The target is the competence protein CoiA from Gammaproteobacteria, possibly one domain of it: MLAGTRSATNGKVFAKDCEKEEGPFFCIGCKKELVLKKGRIKVHHFAHKPPFSCNRGHGETEKHRECKESMYNLLLSMPNVRDVDIEHDLGSAVADVYAVINNVPVAIEVQRSILSVNEITRRTKEYHRLGVHVLWLSLFSTRLVEDRFSPSAALLNK
The starting binder, a 66-residue minibinder, is: MSEEEQEEIVDTLEELVDGAERFMKEKEGEGVLPEALSLGGRLYVIEADSVEEFFDAVRKRIREQQ

Co-folded model of the target and the binder:
């Protein structure tokens, strides 16, 4: 995860902007304490401590973090963009990257693992209900397969 | 929404798509390809052989949603 808090209820911070001495840091969702990881090569990030019970950051890879950071920096550089955020909590959904562009809310979801068609469809409908446009990017090395990631023909062009 | 607001949305989405394409082209050599787009609550699966082909199809769909 690239974002955490300095307290259970406020003070959202990004791992790239923190030092370990500024801790403790907490998960935005589950409110449990996080470990700040600051390596020389990998993107700086927060990680949960054992025992693991929170879905935030579950199965996150270095490529996933790199993509989120790159898209965040892209949005920061764009004209007419406000409210740029990483791991933006919309209540019923958490956007990997979020911004308001020309008064249009947009989300970027970076998929690094195989999600079911049903889960992508459910999350896409939720973003639509929230008035947010979403772009899904996939980082896995294989094409979609019908039993894991391929949408049904009924979902195309509906 | 007005025609001006719709055009602003299209311009905004195309600008975002251009940035996303640059990023995904860096990952193409690692065998990573984008496969799906969601617009207006609909999921579009785009079978493409390159990052450029995928995002060209995305731009086409954005303009068609006008």
């Amino acid at each position: 995860m690239l974002a955490g808090t300095r307290s259970a209820t406020n003070g959202k911070v990004f791992a790239k902007d923190c030092e370990k001495e500024e801790g403790p840091f907490f998960c935005i969702g589950c409110k449990k304490e996080l470990v700040l990881k600051k390596g020389r090569i990998k993107v700086h990030h927060f990680a949960h401590k054992p025992p693991f019970s929170c879905n935030r950051g579950h199965g996150e890879t270095e490529k996933h973090r790199e993509c989120k950071e790159s898209m965040y920096n892209l949005l920061l550089s764009m004209p007419n963009v406000r409210d740029v955020d990483i791991e933006h909590d919309l209540g019923s959904a958490v956007a990997d990257v979020y911004a308001v562009i020309n008064n249009v809310p947009v989300a970027i979801e970076v998929q690094r693992s195989i999600l079911s068609v049903n889960e992508i469809t459910r999350r896409t409908k939720e973003y639509h209900r929230l008035g947010v446009h979403v772009l899904w990017l996939s980082l896995f090395s294989t094409r979609l397969v019908e039993d894991r990631f391929s949408p049904s023909a009924a979902l195309l062009n509906k | 929404m007005s025609e001006e607001e719709q055009e602003e949305i299209v311009d905004t989405l195309e600008e975002l798509v251009d940035g996303a394409e640059r990023f995904m082209k860096e990952k193409e050599g690692e065998g990573v390809l984008p496969e799906a787009l969601s617009l207006g609550g609909r999921l579009y699966v785009i079978e493409a052989d390159s990052v450029e082909e995928f995002f060209d199809a995305v731009r086409k769909r954005i303009r068609e949603q006008q």

The target surface discussed here combines two helical stretches (E62 to L75 and V117 to T124), two strands (I101 to I108 and H133 to S141) and nearby loops. Much of it is greasy, as at V104, I108, L135, L137 and F140, while E62, K63 and E66 add charge along one edge. The binder has a long first helix, two strands and a second helix. Every structure and every outcome below is computed; nothing has been measured. At the start, the model does not settle on one way of placing the binder on the target. Each mutant is compared with the incumbent, the best design so far, and replaces it only if predicted to bind better.

Does the E15L variant weaken or strengthen the predicted association of the binder with the target?

Result: Does neither, by prediction. E15 sits on helix 1, and the substitution trades a negative charge for a greasy side chain. Neither version gives a dependable placement, so there are no contacts to explain the tie. The starting design remains the incumbent.

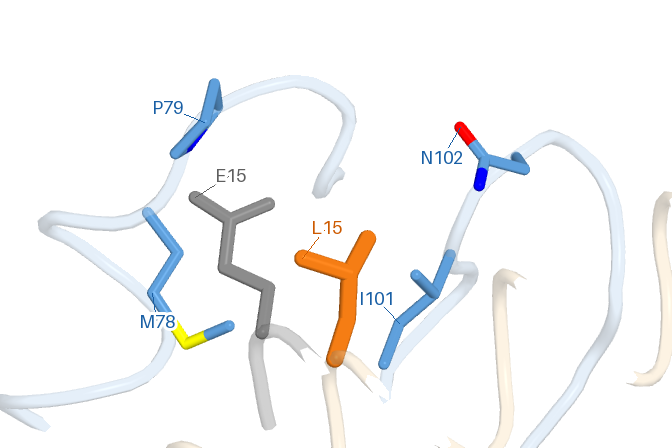
E15L on the binder, with the old side chain in gray, the new one in orange and target residues M78, P79, I101 and N102 in blue. Throughout, dashed lines are the polar contacts of just the one model drawn; a bond that most other predictions lack is treated as absent in the text.

We would like to know, if possible, whether the R61Q variant should be considered a predicted downgrade from the running best.

Result: No, essentially a lateral move in the predictions. R61 is on helix 2, and glutamine removes its positive charge while staying polar. Again the model finds no settled placement before or after, so the contacts cannot say why. The incumbent is unchanged.

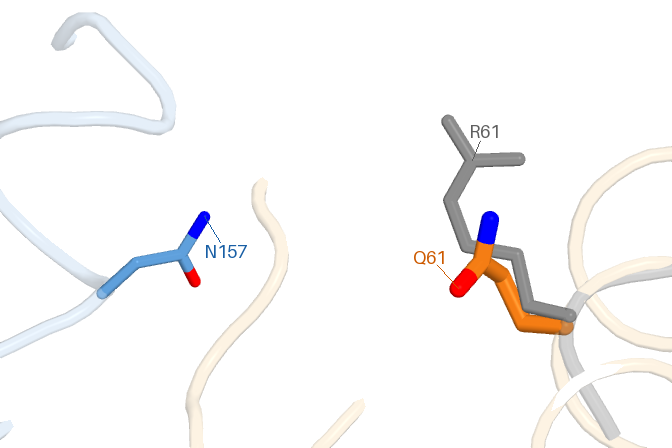
R61Q on the binder, shown with target residue N157.

Tell me what E30M + G31E + V45I does to predicted affinity for the target.

Result: Raises it, by a large predicted margin, and all three substitutions carry forward. The binder now has a settled modelled pose. On strand 1, M30 lies against the target's K63, L139, F140 and S141, while E31 pairs backbone to backbone with F140 and touches T142. On strand 2, I45 rests on V117. Methionine's greasy side chain plausibly suits L139 and F140, but this trial cannot divide the credit among the three.

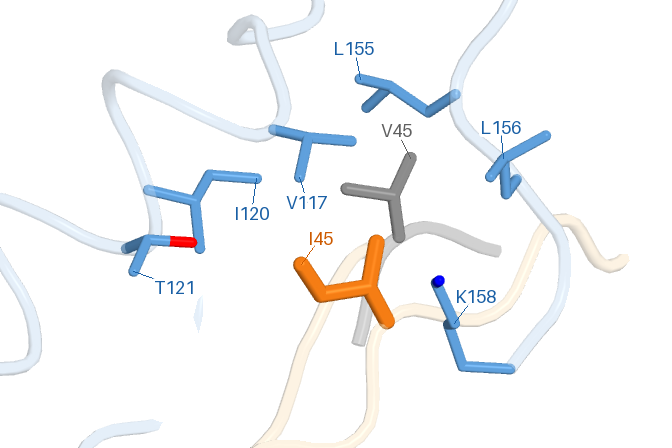
V45I, with the old binder laid onto the new pose, near target residues V117, I120, T121, L155, L156 and K158.

I'd welcome your opinion on whether I45V pushes the predicted affinity of the binder up or down.

Result: Neither direction, it seems, in the predictions. This undoes one of the three substitutions just accepted. The shorter valine only grazes V117 and P151, and nearby L43 lets go of T124. Since the loss costs nothing noticeable, isoleucine at 45 probably does not explain much of the earlier gain; E30M and G31E remain unseparated. The incumbent keeps I45.

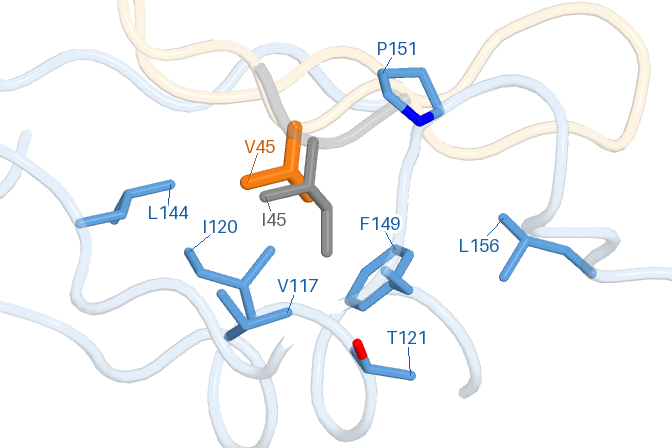
I45V on strand 2 of the binder, with target residues V117, I120, T121, L144, F149, P151 and L156.

Would you please tell me where the L16F variant stands relative to the running best in terms of predicted binding to the target?

Result: Far behind the reference, by prediction. In the incumbent, L16 on helix 1 nestles against the target's M71, L74, L75 and I108. F16 meets I101, V104 and V106 instead, and the whole pose shifts. M1 and I9 lose V104, and T12 loses its hydrogen bond to N80. Both side chains are greasy, so the likelier problem is phenylalanine's size. L16 stays.

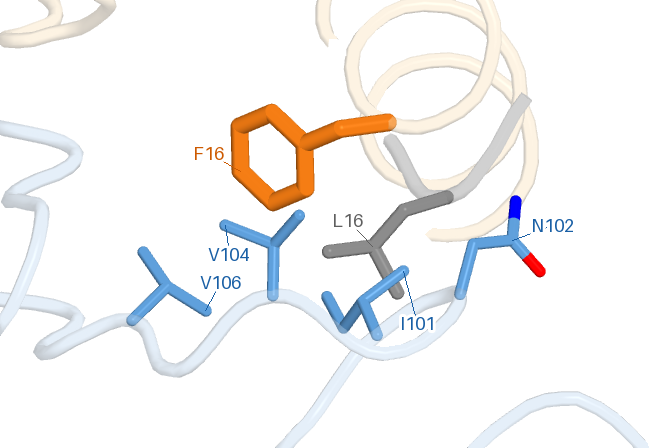
L16F, with the old binder laid onto the new pose, near target residues I101, N102, V104 and V106.

Does the E31D + A36M + F54N variant weaken or strengthen the predicted association of the binder with the target?

Result: Weakens it, with a large predicted drop. On strand 1, D31 keeps the backbone pairing with F140 but no longer reaches T142, and M36 keeps its pairing with W136 while adding I120. On helix 2, F54's faint touch on L135 becomes an equally faint one on F149. The pose also moves, costing L13 its contact with I101. Swapping greasy phenylalanine for polar asparagine may hurt, but the trial cannot isolate a culprit. The incumbent holds.

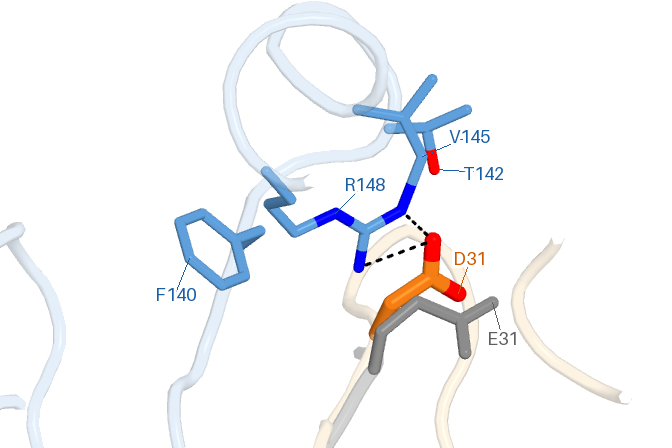
E31D on strand 1 of the binder, with target residues F140, T142, V145 and R148.

We would like to know, if possible, whether the L33D variant should be considered a predicted downgrade from the running best.

Result: Yes, a downgrade, and a large one by prediction. L33 is in the middle of strand 1, where its backbone hydrogen-bonds with the target's S138. With aspartate there, the model no longer settles on a pose. A negative charge is probably a poor fit beside greasy neighbors such as F140. The incumbent retains leucine.

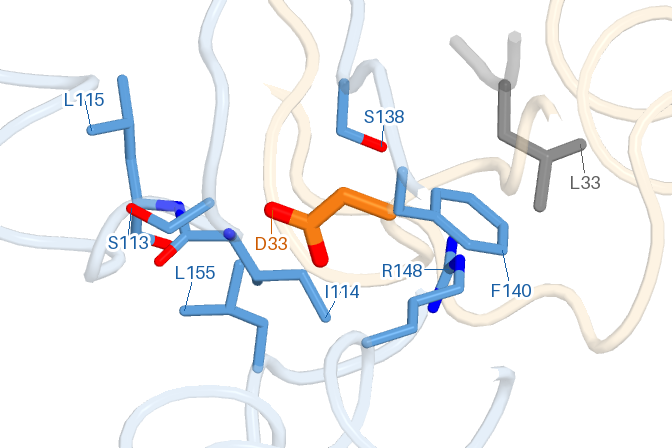
L33D, laid onto the earlier design's pose, near target residues S113, I114, L115, S138, F140, R148 and L155.

Tell me what E28Y does to predicted affinity for the target.

Result: Raises it, by a plain predicted margin, so Y28 joins the incumbent. At the end of helix 1, E28 touches K63 and E66, forming a salt bridge with the first but sitting close to the second's matching negative charge. Y28 still covers both residues, and neighboring K27 now forms a salt bridge with E66. Removing the repulsion between two glutamates probably outweighs losing the bridge to K63.

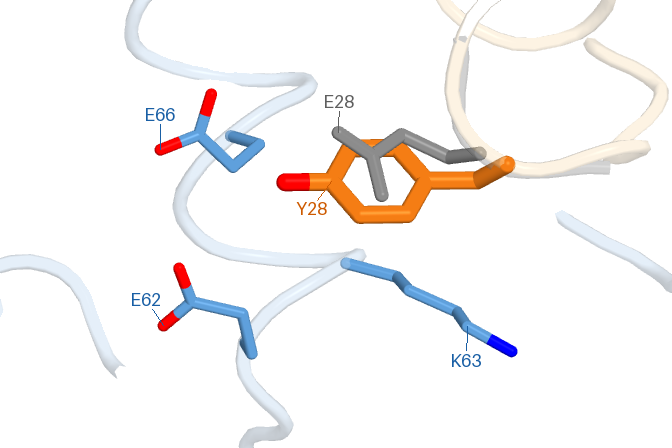
E28Y on helix 1 of the binder, with target residues E62, K63 and E66.

I'd welcome your opinion on whether E8S + F54K + F55V pushes the predicted affinity of the binder up or down.

Result: Down, and far down, by prediction. On helix 1, S8 gains a hydrogen bond to N102, which E8 only grazes. On helix 2, K54 gives up a slight touch on L135, and V55 gives up F55's firmer contact with the same leucine. Less greasy cover over L135 is a plausible cause, though the three changes cannot be judged separately. None is kept.

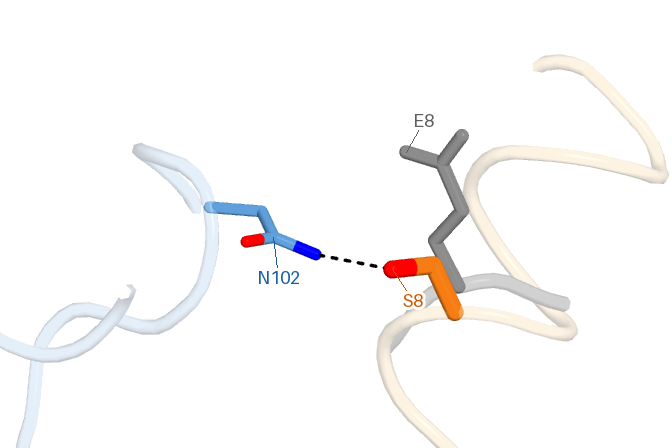
E8S on helix 1 of the binder, with target residue N102.

Would you please tell me where the I45V variant, now tested with Y28 present, stands relative to the running best in terms of predicted binding to the target?

Result: Level with the reference, by prediction. As before, V45 on strand 2 only skims V117, where I45 makes fuller contact, and L43 loses T124. The repeat suggests that either greasy side chain will do here, whatever residue 28 is. The incumbent still carries I45.

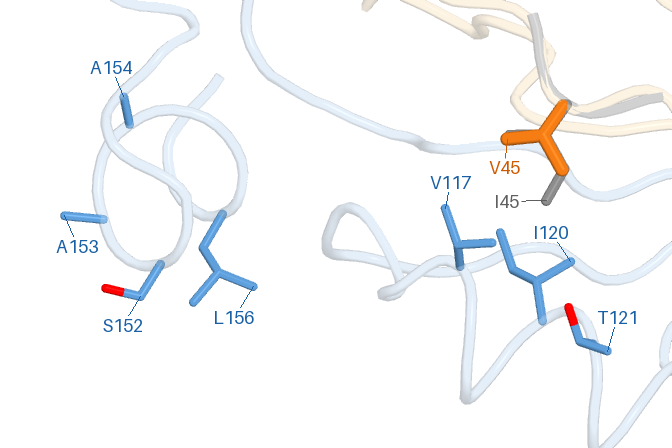
I45V on strand 2 of the binder, with target residues V117, I120, T121, S152, A153, A154 and L156.

Does the Y44D variant weaken or strengthen the predicted association of the binder with the target?

Result: Does neither, by prediction. Residue 44 is on strand 2 and has no lasting contact with the target as either tyrosine or aspartate. That probably explains why even a change from aromatic to charged matters little. M30 loses its touch on S141, without visible cost. Y44 remains.

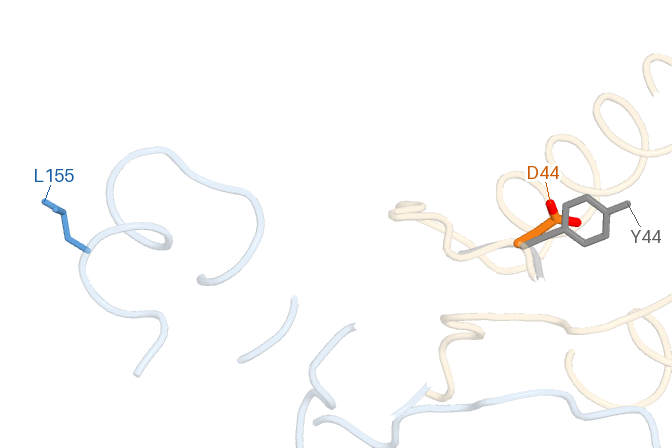
Y44D on strand 2 of the binder, with target residue L155.

We would like to know, if possible, whether the K27V variant should be considered a predicted downgrade from the running best.

Result: Yes, a downgrade, and a large one by prediction. K27, near the end of helix 1, forms a salt bridge with the target's E66. V27 cannot, and merely brushes L74. The pose shifts, and although E31 finds a salt bridge with K63, contacts from M1 and I9 to V104 disappear. Losing the positive charge opposite E66 is the likely reason. K27 stays.

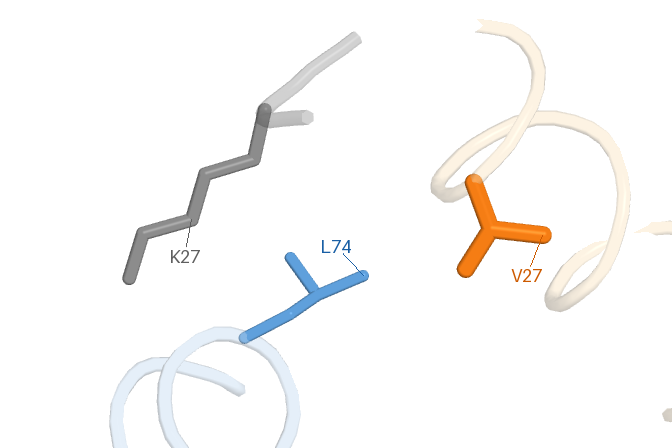
K27V, with the old binder laid onto the new pose, near target residue L74.

Tell me what L13H does to predicted affinity for the target.

Result: Lowers it, by a large predicted margin. L13 on helix 1 sits against I101 and L135, both greasy. H13 has only a glancing contact with H133, and the pose shifts: M1 and I9 come away from V104, although T12 reaches it. Histidine is more polar than leucine, which probably makes it a poor substitute in this spot. The incumbent keeps L13.

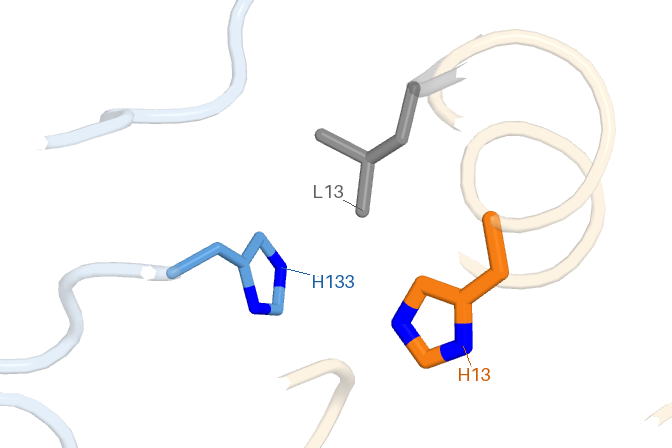
L13H, with the old binder laid onto the new pose, near target residue H133.

I'd welcome your opinion on whether E35Q pushes the predicted affinity of the binder up or down.

Result: Neither direction, it seems, in the predictions. On strand 1, E35 pairs with W136 through the backbone and hydrogen-bonds to S138. Q35 keeps the pairing, gives up S138, and instead touches I114 and I120 while its side chain hydrogen-bonds to the backbone of L115. Glutamine is uncharged but still polar, and the contacts gained may offset those lost. E35 is retained.

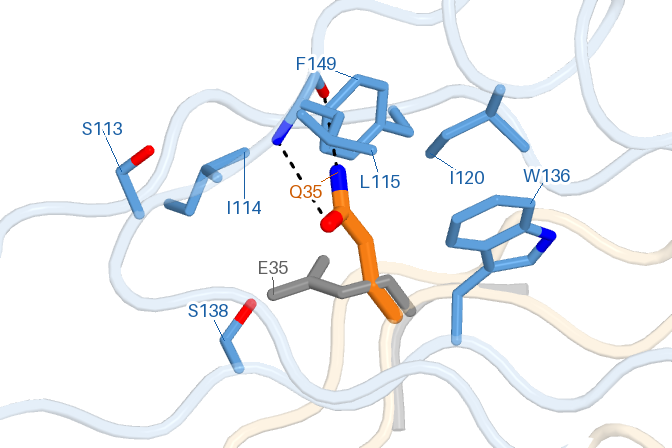
E35Q on strand 1 of the binder, with target residues S113, I114, L115, I120, W136, S138 and F149.

Would you please tell me where the E8Q variant stands relative to the running best in terms of predicted binding to the target?

Result: Level with the reference, by prediction. Position 8, on helix 1, makes only slight contact with N102 as glutamate, and the same is true as glutamine. The negative charge therefore seems to count for little here. L43 picks up a contact with L156, with no clear benefit. The incumbent keeps E8.

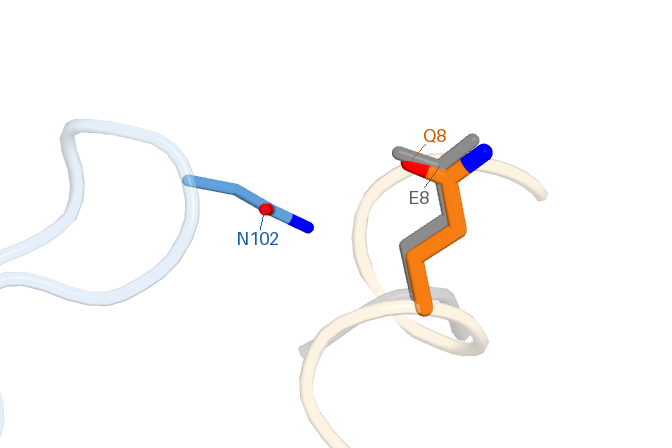
E8Q on helix 1 of the binder, with target residue N102.

Does the A48V variant weaken or strengthen the predicted association of the binder with the target?

Result: Does neither, by prediction. Residue 48 lies in a loop away from the target, and neither alanine nor the larger valine touches it. With no contact to gain or lose, a tie is unsurprising. A48 stays.

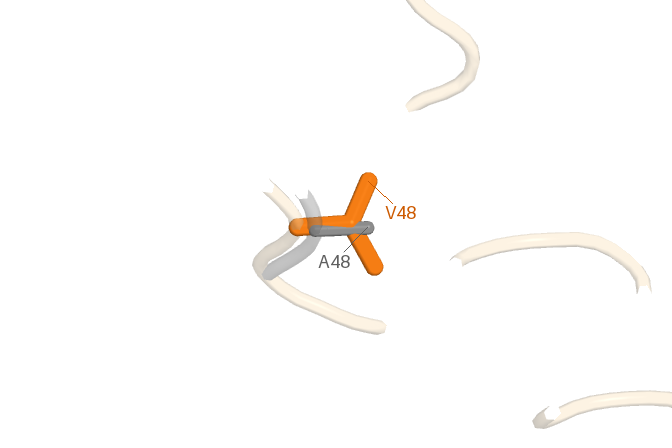
A48V in a loop of the binder, with no target residue close enough to be drawn.

We would like to know, if possible, whether the K27R + M30Q + L43F variant should be considered a predicted downgrade from the running best.

Result: Yes, a downgrade, and a large one by prediction. R27 preserves the salt bridge with E66. Q30, however, loses all of M30's contacts with K63, L139, F140 and S141. On strand 2, F43 trades T121 and T124 for V117 and L144, keeping I120. The pose shifts, and L13, V17 and A20 lose contacts too. Polar glutamine facing L139 and F140 is a reasonable suspect, but the larger F43 cannot be excluded. The incumbent stands.

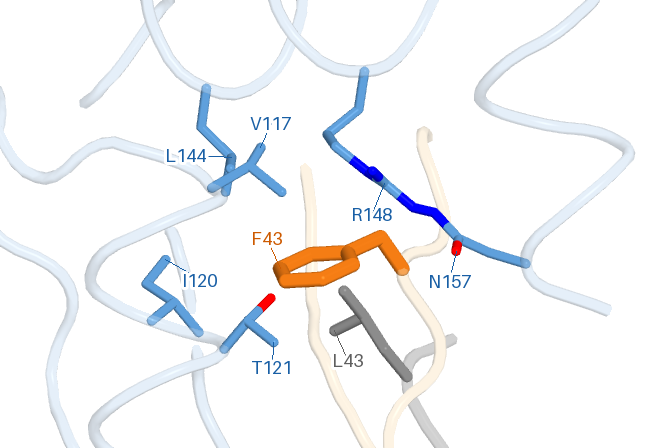
L43F, with the old binder laid onto the new pose, near target residues V117, I120, T121, L144, R148 and N157.

Tell me what L33F + E35I + Y44F does to predicted affinity for the target.

Result: Leaves it unchanged, by prediction. On strand 1, F33 keeps F140 and adds P151 and S152, while I35 exchanges its hydrogen bond to S138 for greasy contacts with W136, L137 and L156. F44, on strand 2, touches nothing, like Y44. Meanwhile, K27's salt bridge with E66 is lost. The added greasy contacts may balance the lost polar ones. The incumbent is not replaced.

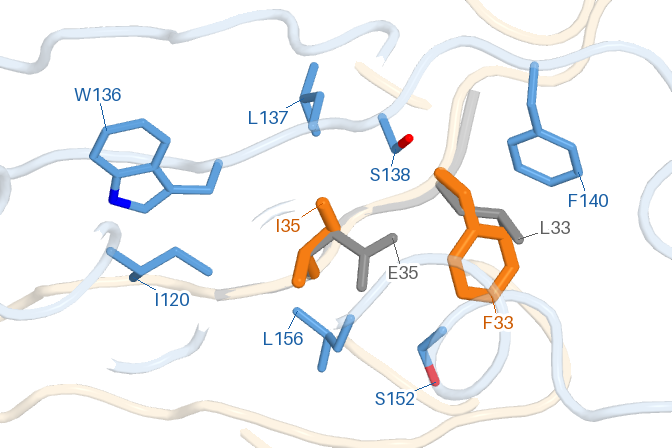
L33F and E35I on strand 1 of the binder, with target residues I120, W136, L137, S138, F140, S152 and L156.

The overall best is therefore the starting design plus E28Y, E30M, G31E and V45I, predicted to be far better than the start: MSEEEQEEIVDTLEELVDGAERFMKEKYGMEVLPEALSLGGRLYIIEADSVEEFFDAVRKRIREQQ

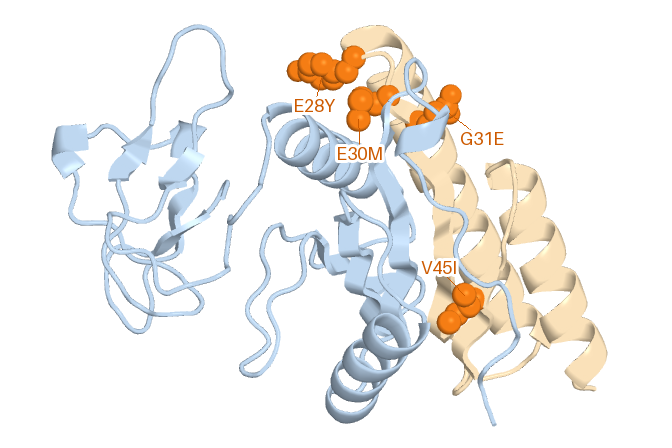
The whole final complex, with the target in pale blue, the binder in pale orange and the side chains that differ from the start as orange spheres.

What does this target want from a binder? The predictions favor a greasy face on helix 1. L13 and L16 carry much of it, covering I101, L135, M71, L74, L75 and I108; polar histidine at 13 and bulkier phenylalanine at 16 both fare badly. Near the helix's end, they favor a positive charge at 27 facing E66, though that bridge is also missing from one mutant that ties, so it may not be indispensable. At 28, tyrosine is preferred to a glutamate that crowds E66.

Strand 1 pairs with the target strand from V134 to F140. Position 33 accepts leucine, and phenylalanine in a combined trial, but not aspartate. Position 35 is forgiving: glutamate and glutamine tie, as does isoleucine in company. Methionine at 30 and glutamate at 31 arrive with the largest gain, but their separate shares are unknown. On strand 2, isoleucine and valine serve equally at 45, and leucine at 43 is the safer choice, since phenylalanine was tried only in a losing combination. The same caution applies to keeping F55 over L135.

Above all, the predictions advise against placing charged or polar side chains in the greasy center, or forcing bulk into a spot already filled. Positions 44 and 48, which do not touch the target, offer little to gain.